Engineer: A phenylalanine marks this site, on a strand near the flexible tail of our target, a bacterial molybdopterin synthase sulfur carrier subunit. The binder is a nanobody, numbered sequentially along its chain.

Target sequence: MRVTVHLPGLLRADADGAAHVPVEVDDDARLRGVLDALTRRYPGLDRRIRDDRGVLRRYVNVFVGEDECRGIGGLDAPVPDGADVRLLPSVAGG

Starting nanobody: QVQLQESGGGLVQAGGSLRLSCTYSGQTSSIAAIGWFRQAPGKERETVATIYLEFGPTQYADAVKGRFTISRDNAKDTVYLEMNSLKPEDTAVYYCASVSEGPGGYLEDNWGQGTQVTVSS

Predicted starting complex, target first:
């Protein structure tokens, strides 16, 4: 299935300036699989998004459509075919 | 540098309404999001609502969903928190805060001074 990842301006330098990154993943993939596909293409993004244990950084919010992922399973959140996945900063992430 | 100024707090009866304002100034093109937070006496500060200034959905804490609305007026550089059906449990100092892209790609938080909201029974 195809998913479009939308990057905020502060992450675009680590993706060669891209604002939108289409990724192809297995039809049963979860959000983790989408982020893995993104960071395979742009390895510099991984440490901006997840810590050394693969856990989403608290100052990074990831939206699947309108839903912030932590409310729908975190990195195990289901991702529909053709979904928009948005990486956005958290306000006052501490 | 971003500056934030809250206003609109006060004393209101349970079931009443208030609208808080957060006016932002300075390097406003760098602001990615603005949020409302609150801190009641003896409690940790908690997120109330978030609005993204470029794209992204609004977000609300479970305790305020259906009662509070965050909105933006781009012409006035102002974010609002419309609070309806207020409860004594909503009594707190309310703060607005922003997250901005700083030099070198670092995120930078800026805080307002807070405005007191008191809900009496």
């Amino acid at each position: 299935m195809r998913v479009t990842v939308h990057l905020p301006g502060l992450l675009r330098a680590d993706a060669d300036g891209a604002a939108h990154v289409p990724v192809e993943v297995d039809d049963d993939a979860r959000l983790r699989g989408v982020l893995d596909a993104l960071t395979r293409r742009y390895p510099g993004l991984d440490r901006r998004i997840r810590d050394d244990r693969g856990v989403l950084r608290r100052y990074v919010n990831v939206f699947v459509g309108e839903d912030e992922c932590r409310g729908i399973g975190g990195l195990d959140a289901p991702v529909p075919d053709g979904a928009d996945v948005r990486l956005l900063p958290s306000v006052a992430g501490g | 540098q971003v500056q934030l100024q809250e206003s609109g707090g006060g004393l209101v009866q349970a079931g009443g309404s208030l609208r808080l304002s957060c006016t932002y100034s300075g390097q406003t093109s760098s602001i990615a999001a603005i949020g409302w937070f609150r801190q009641a006496p003896g409690k940790e500060r908690e997120t109330v609502a978030t609005i993204y200034l470029e794209f992204g959905p609004t977000q609300y804490a479970d305790a305020v969903k259906g009662r509070f609305t965050i909105s933006r007026d781009n012409a006035k550089d102002t974010v609002y928190l419309e609070m309806n059906s207020l409860k004594p449990e909503d009594t707190a100092v309310y703060y607005c805060a922003s997250v901005s892209e700083g030099p070198g790609g670092y995120l930078e938080d800026n805080w307002g001074q807070g405005t007191q909201v008191t809900v009496s029974s």

How do they meet?

Analyst: All structures and binding outcomes here come from a prediction model, with nothing measured. The binder's CDR2 covers that phenylalanine, target F63, and nearby N61, L88 and P89. CDR3 reaches the target's helical L10 and, with framework residues, holds V91 and A92 in the tail.

Engineer: What happens with G35->K in CDR1 and Q59->R in CDR2?

Analyst: The variant scores far below the start. Binder G35 originally grazes target V91, and binder Q59 rests on target F63; afterward, the model cannot place the nanobody reliably. Lysine may not fit where glycine sits, but either substitution could be responsible.

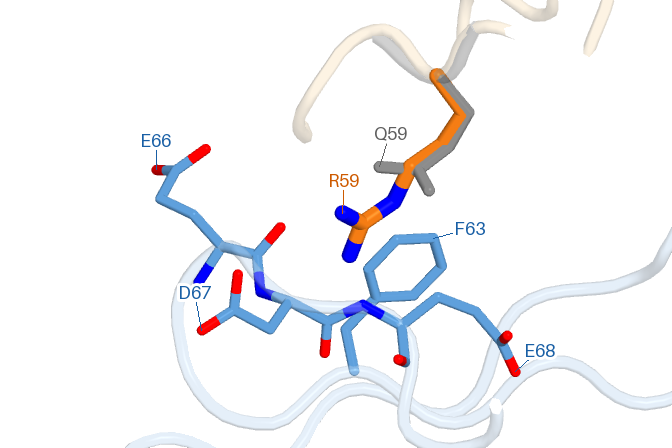
Q59->R overlaid on the earlier pose, with the old side chain gray, the new one orange and target F63, E66, D67 and E68 blue. The close-ups each come from a single predicted structure, whose polar contacts are dashed; the text follows the consensus of the predictions, so the two can differ.

Engineer: And D109->N, in CDR3?

Analyst: It comes out about level in the prediction, so the start stays. The aspartate touches target A92 and hydrogen-bonds to its backbone, while asparagine only brushes V91 and A92. A new hydrogen bond from the binder's G105 backbone to target R48 may compensate.

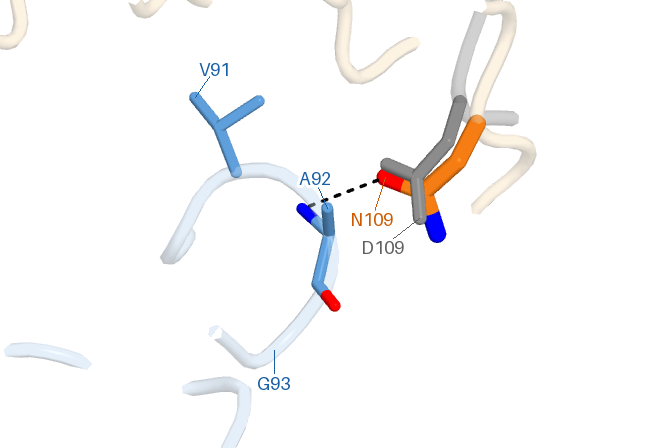
D109->N beside target V91, A92 and G93.

Engineer: What about P57->L in CDR2?

Analyst: That is predicted to boost binding, making this the best design so far. Both side chains lie against target F63 and E66, but the longer, more flexible leucine may fit the aromatic ring better. Binder Q59 moves from target F63 to E68, binder E54 loses its salt bridge to target R12, and binder F55 leaves target H6.

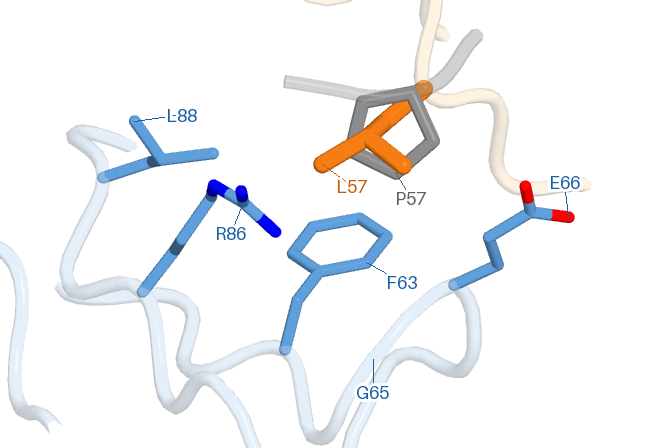
P57->L among target F63, G65, E66, R86 and L88.

Engineer: With L57 kept, how do T58->F in CDR2 and D109->W fare?

Analyst: They come out far behind in the prediction. Binder position 58 only skims target F63 either way, while tryptophan trades the aspartate's contact with target A92 for V91. The added bulk may unsettle the tail, though neither substitution is isolated.

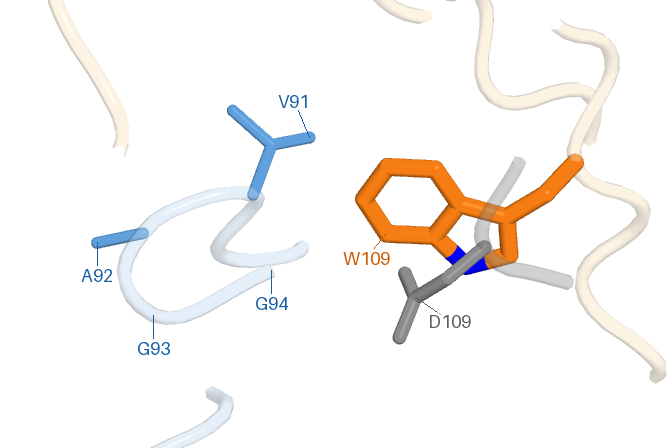
D109->W beside target V91, A92, G93 and G94.

Engineer: L57->I, together with G105->S in CDR3?

Analyst: The pair is expected to hurt badly. Isoleucine leaves target F63 and E66 for R86, and serine loses glycine's faint contact with target L10 and R48. Binder Y52 also drops its hydrogen bond to the target's P89 backbone. Branching next to the backbone may suit position 57 poorly, although serine could contribute.

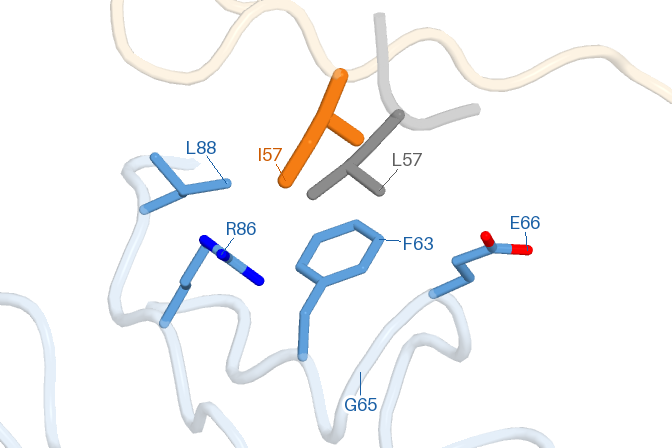
L57->I among target F63, G65, E66, R86 and L88.

Engineer: What does E101->Y do in CDR3?

Analyst: It is predicted to diminish binding. Tyrosine touches target L10 just as glutamate does, so the ring finds no new partner. Binder Y52 stops leaning on target P89, which may matter, but the contacts offer no clear explanation.

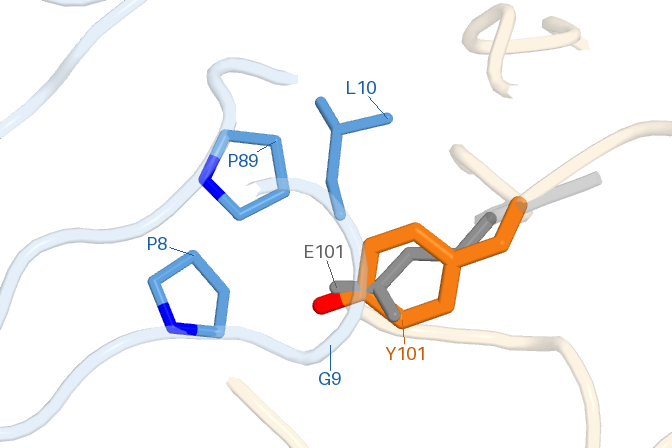
E101->Y near target P8, G9, L10 and P89.

Engineer: How about Y52->L and F55->H, both in CDR2?

Analyst: This variant scores far below the best design so far and has no trustworthy placement. Binder Y52 normally hydrogen-bonds to target N61 and the P89 backbone while nestling against F63, L88 and P89; binder F55 covers target R86 and L88. Leucine's side chain cannot hydrogen-bond, a plausible cost, though histidine may add to it.

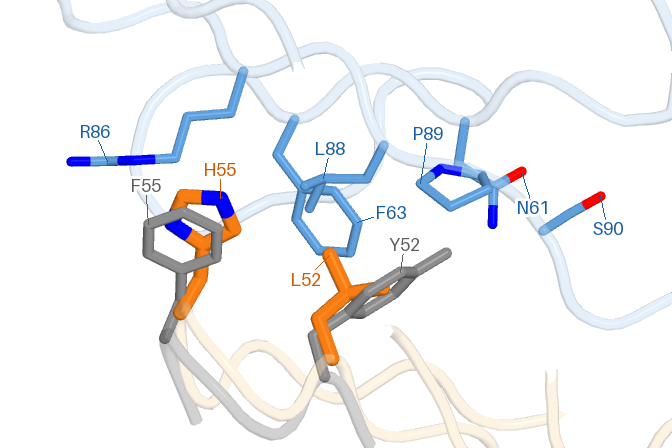
Y52->L and F55->H overlaid on the earlier pose, with target N61, F63, R86, L88, P89 and S90.

Engineer: Suppose L57->W comes with G105->V.

Analyst: Predicted binding is sharply diminished. Tryptophan sits on target L88 instead of F63 and E66, and valine meets target R48. Binder Y52 loses both hydrogen bonds and its contact with target F63, suggesting that the larger residues displace CDR2.

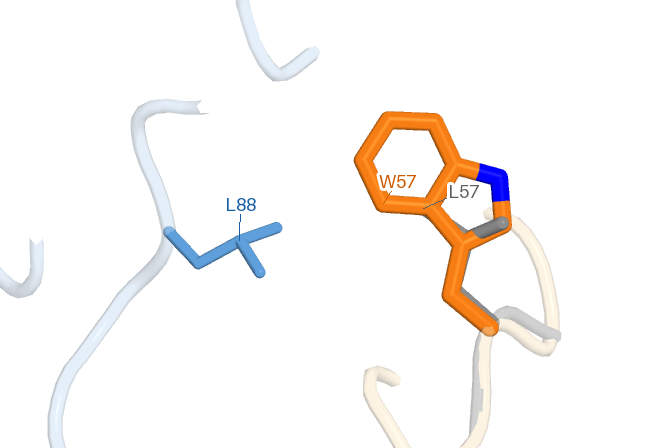
L57->W beside target L88, with the old binder overlaid on the new pose.

Engineer: And L57->K by itself?

Analyst: It falls far behind in the prediction. Leucine's fit against target F63 and E66 gives way to an uncertain pose. Lysine might seem a natural partner for E66, but this spot appears to need a nonpolar tip beside F63.

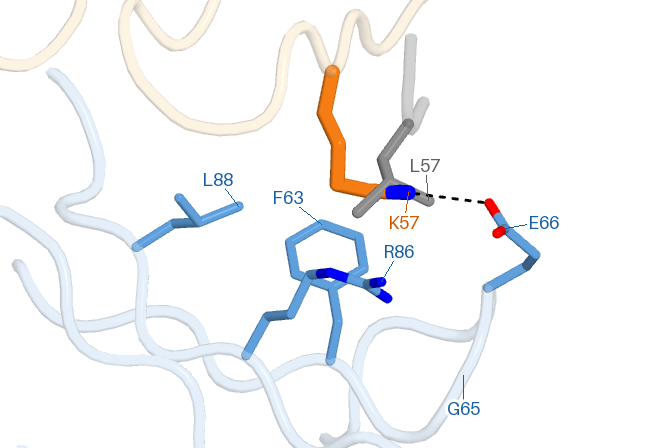
L57->K among target F63, G65, E66, R86 and L88.

Engineer: What of I34->M in CDR1 with G105->S?

Analyst: Together they are expected to hurt. Binder position 34 remains marginal to target V91. Serine now touches target L10 and hydrogen-bonds to its backbone, while binder A32 leaves target P89. The new bond evidently does not carry the variant, and which substitution costs more is unclear.

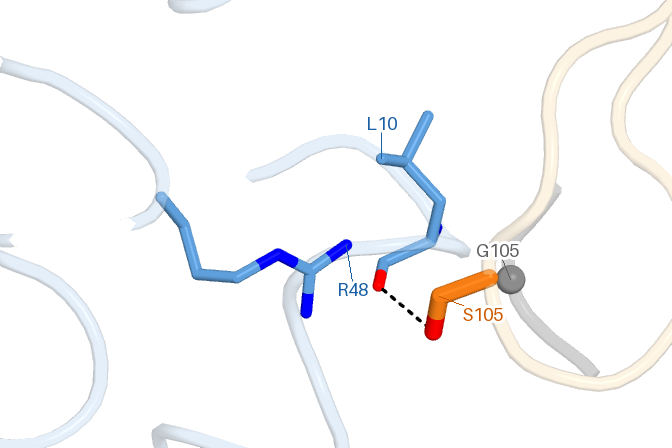
G105->S beside target L10 and R48.

Engineer: What does E54->K bring in CDR2?

Analyst: It comes out ahead in the prediction and joins L57 in the best design so far. Neither side chain has a lasting target contact here. Binder A32 and Y52 even lose their packing against target P89, and binder E101 leaves target L10, so the contacts do not explain the gain.

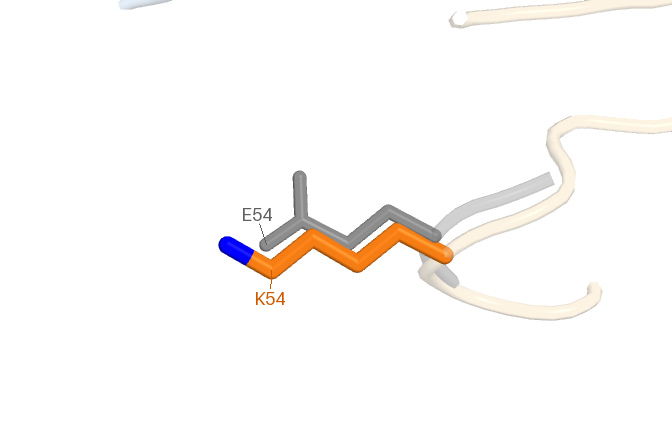
E54->K, with no target residue close enough to draw.

Engineer: On that design, Y52->F with T58->G?

Analyst: The variant scores far below it, and the model settles on no dependable pose. Phenylalanine keeps the ring but lacks the hydroxyl that probably links binder Y52 to target N61 and P89. Binder T58 scarcely meets target F63, yet glycine there could loosen CDR2, so the cause stays open.

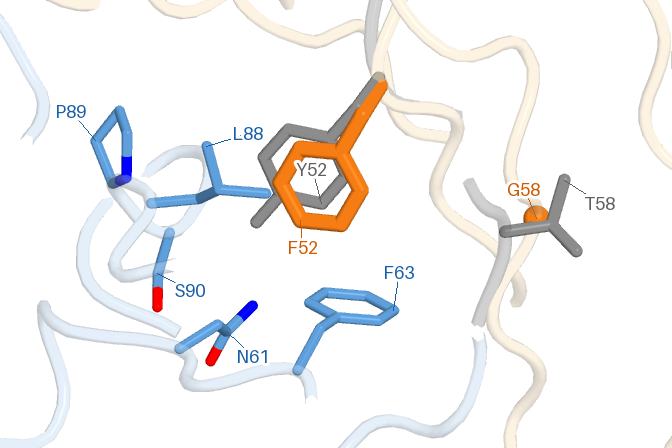
Y52->F and T58->G overlaid on the earlier pose, with target N61, F63, L88, P89 and S90.

Engineer: How does S29->D in CDR1 compare?

Analyst: Predicted binding is essentially unchanged, and the substitution is not kept. Neither residue holds on to the target, so the new charge presumably faces solvent. Binder E101 regains target L10 with no evident benefit.

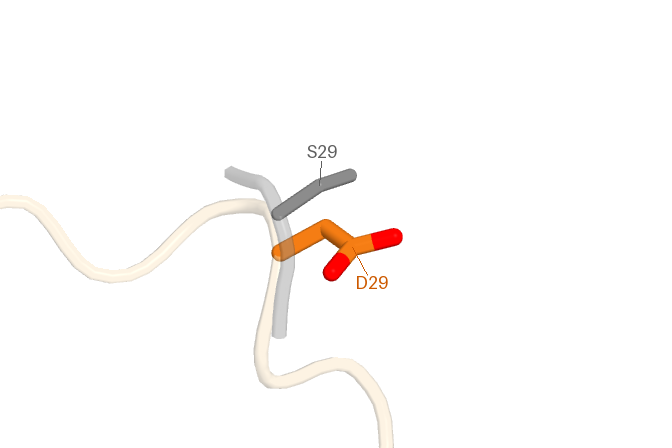
S29->D, with no target residue near enough to show.

Engineer: And L107->V, in CDR3?

Analyst: That is expected to hurt severely. Leucine spans target L10 and P89, whereas valine hardly reaches L10 and misses P89. Being one carbon shorter probably leaves this hydrophobic patch underfilled.

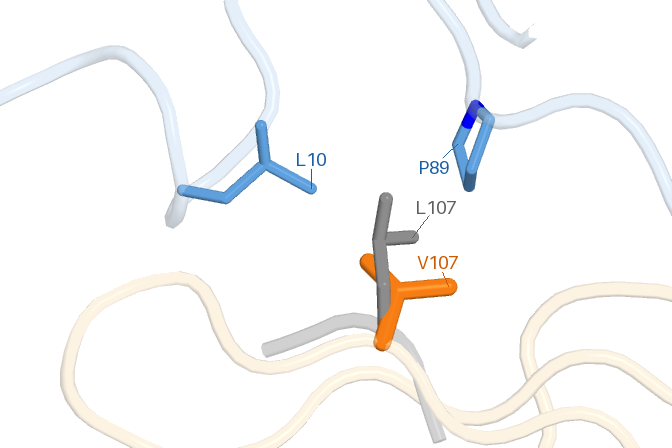
L107->V beside target L10 and P89.

Engineer: What if L57->P restores the original residue?

Analyst: It comes out far behind in the prediction. Proline still touches target F63 and E66, and other contacts return, including binder Q59 against target F63. The tally of neighbors therefore misleads here; leucine's advantage may lie in closer fit or loop shape.

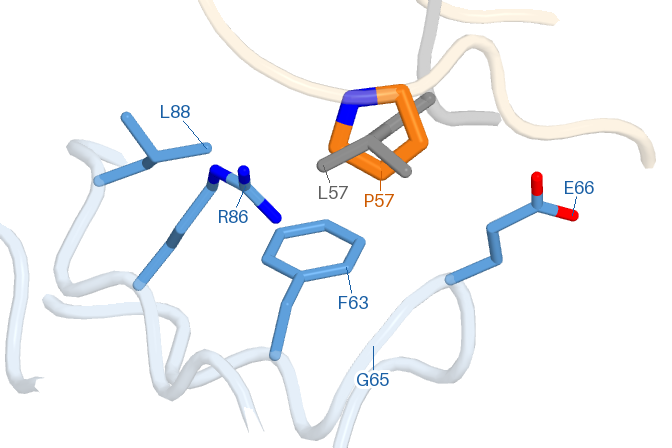
L57->P among target F63, G65, E66, R86 and L88.

Engineer: How do Y52->H and Q59->R do together?

Analyst: They are predicted to diminish binding greatly. Histidine keeps the bond to the target's P89 backbone, but both substituted residues lose their hydrogen bonds to target N61. Arginine gains a salt bridge to target E68 and a bond to the G94 backbone, while binder K54 approaches the like-charged target R12. The lost bonds and that repulsion may outweigh the gains.

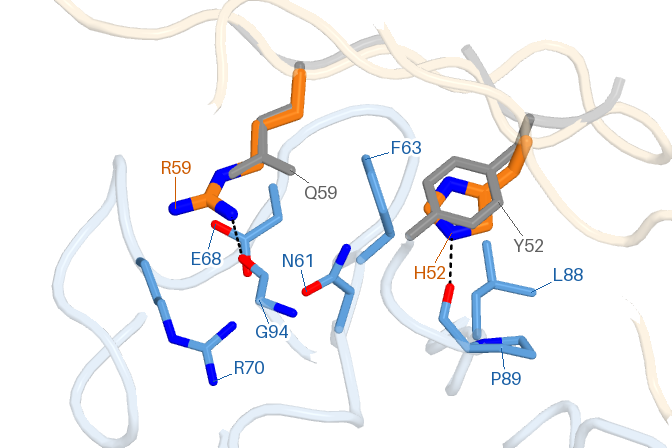
Y52->H and Q59->R with target N61, F63, E68, R70, L88, P89 and G94.

Engineer: And Y52->S alone?

Analyst: It scores far below the best design so far, with no credible pose. Serine has a hydroxyl but lacks the reach and ring with which tyrosine engages target N61, F63, L88 and P89. This time the loss traces to binder position 52 itself.

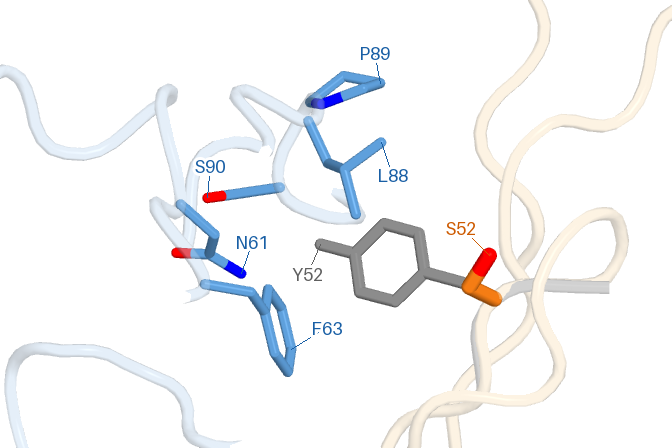
Y52->S overlaid on the earlier pose, with target N61, F63, L88, P89 and S90.

Engineer: What about A33->G in CDR1 plus F55->E?

Analyst: The pair is expected to help, and both enter the best design so far. Binder position 33 still only grazes target V91. Glutamate keeps phenylalanine's contact with target L88 but loses R86, forming no salt bridge. Binder F37, T50 and V99 gain contacts with target A92, V91 and S90, respectively. A better-seated tail may explain the result, though neither substitution can be credited alone.

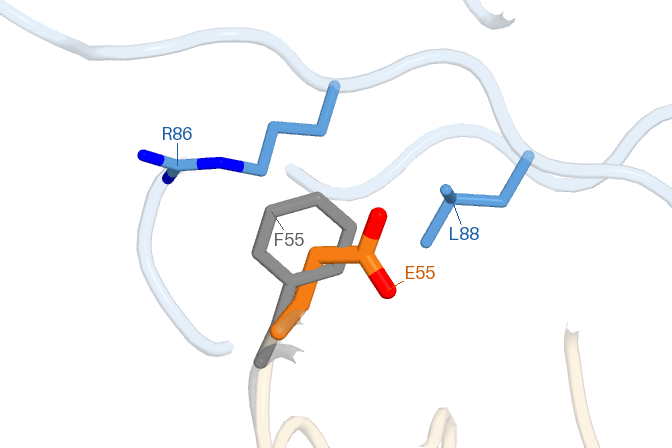
F55->E beside target R86 and L88.

Engineer: From there, Q59->R with V99->P in CDR3?

Analyst: That variant lands far behind in the prediction, and its placement is unreliable. Binder Q59 otherwise touches target E68, and binder V99 lines target P89, S90 and V91. Proline could distort the base of CDR3, but arginine's share is unknown.

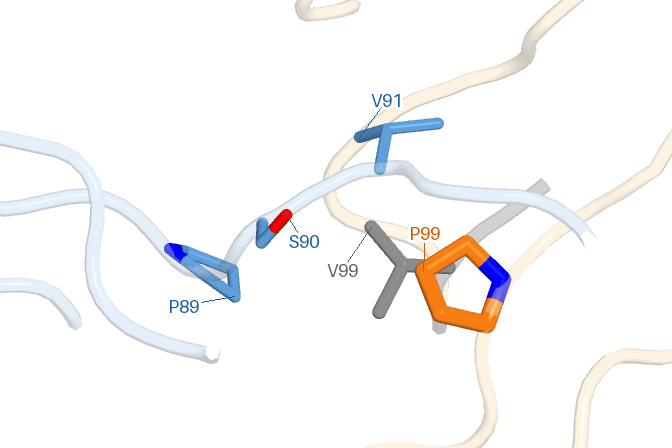
V99->P beside target P89, S90 and V91.

Engineer: Which design is best overall?

Analyst: The one carrying A33->G, E54->K, F55->E and P57->L. It scores far above the start, and its predicted interface is confident.

Final nanobody: QVQLQESGGGLVQAGGSLRLSCTYSGQTSSIAGIGWFRQAPGKERETVATIYLKEGLTQYADAVKGRFTISRDNAKDTVYLEMNSLKPEDTAVYYCASVSEGPGGYLEDNWGQGTQVTVSS

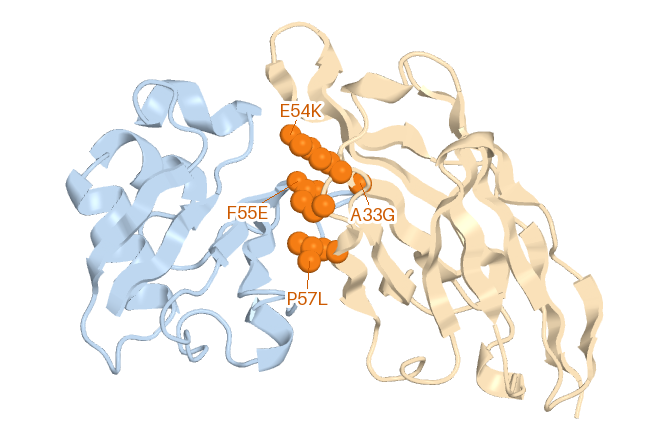
The final complex, with the target pale blue, the binder pale orange and side chains that differ from the start as orange spheres.

Engineer: So what does this target want from a binder?

Analyst: The predictions favor tyrosine at binder position 52, offering a ring to target F63, L88 and P89 and hydrogen bonds to N61 and the P89 backbone. They favor leucine at binder 57, against target F63 and E66, and at binder 107, bridging target L10 and P89. In the modelled complex, binder F37, T50, V99, D109 and W111 cradle the target's tail, though asparagine does about as well at 109. At the binder's edge, lysine is preferred to glutamate at 54 for unclear reasons, and G33 and E55 are supported only as a pair.

The predictions argue against replacing binder Y52, shortening L107, or putting proline or lysine at 57 or tyrosine at 101. Added bulk near the target's tail and arginine at binder 59 also look risky, although they appear only alongside other substitutions. An extra hydrogen bond or salt bridge is not in itself enough to raise predicted binding; the favored designs preserve the close fit around target F63 and P89.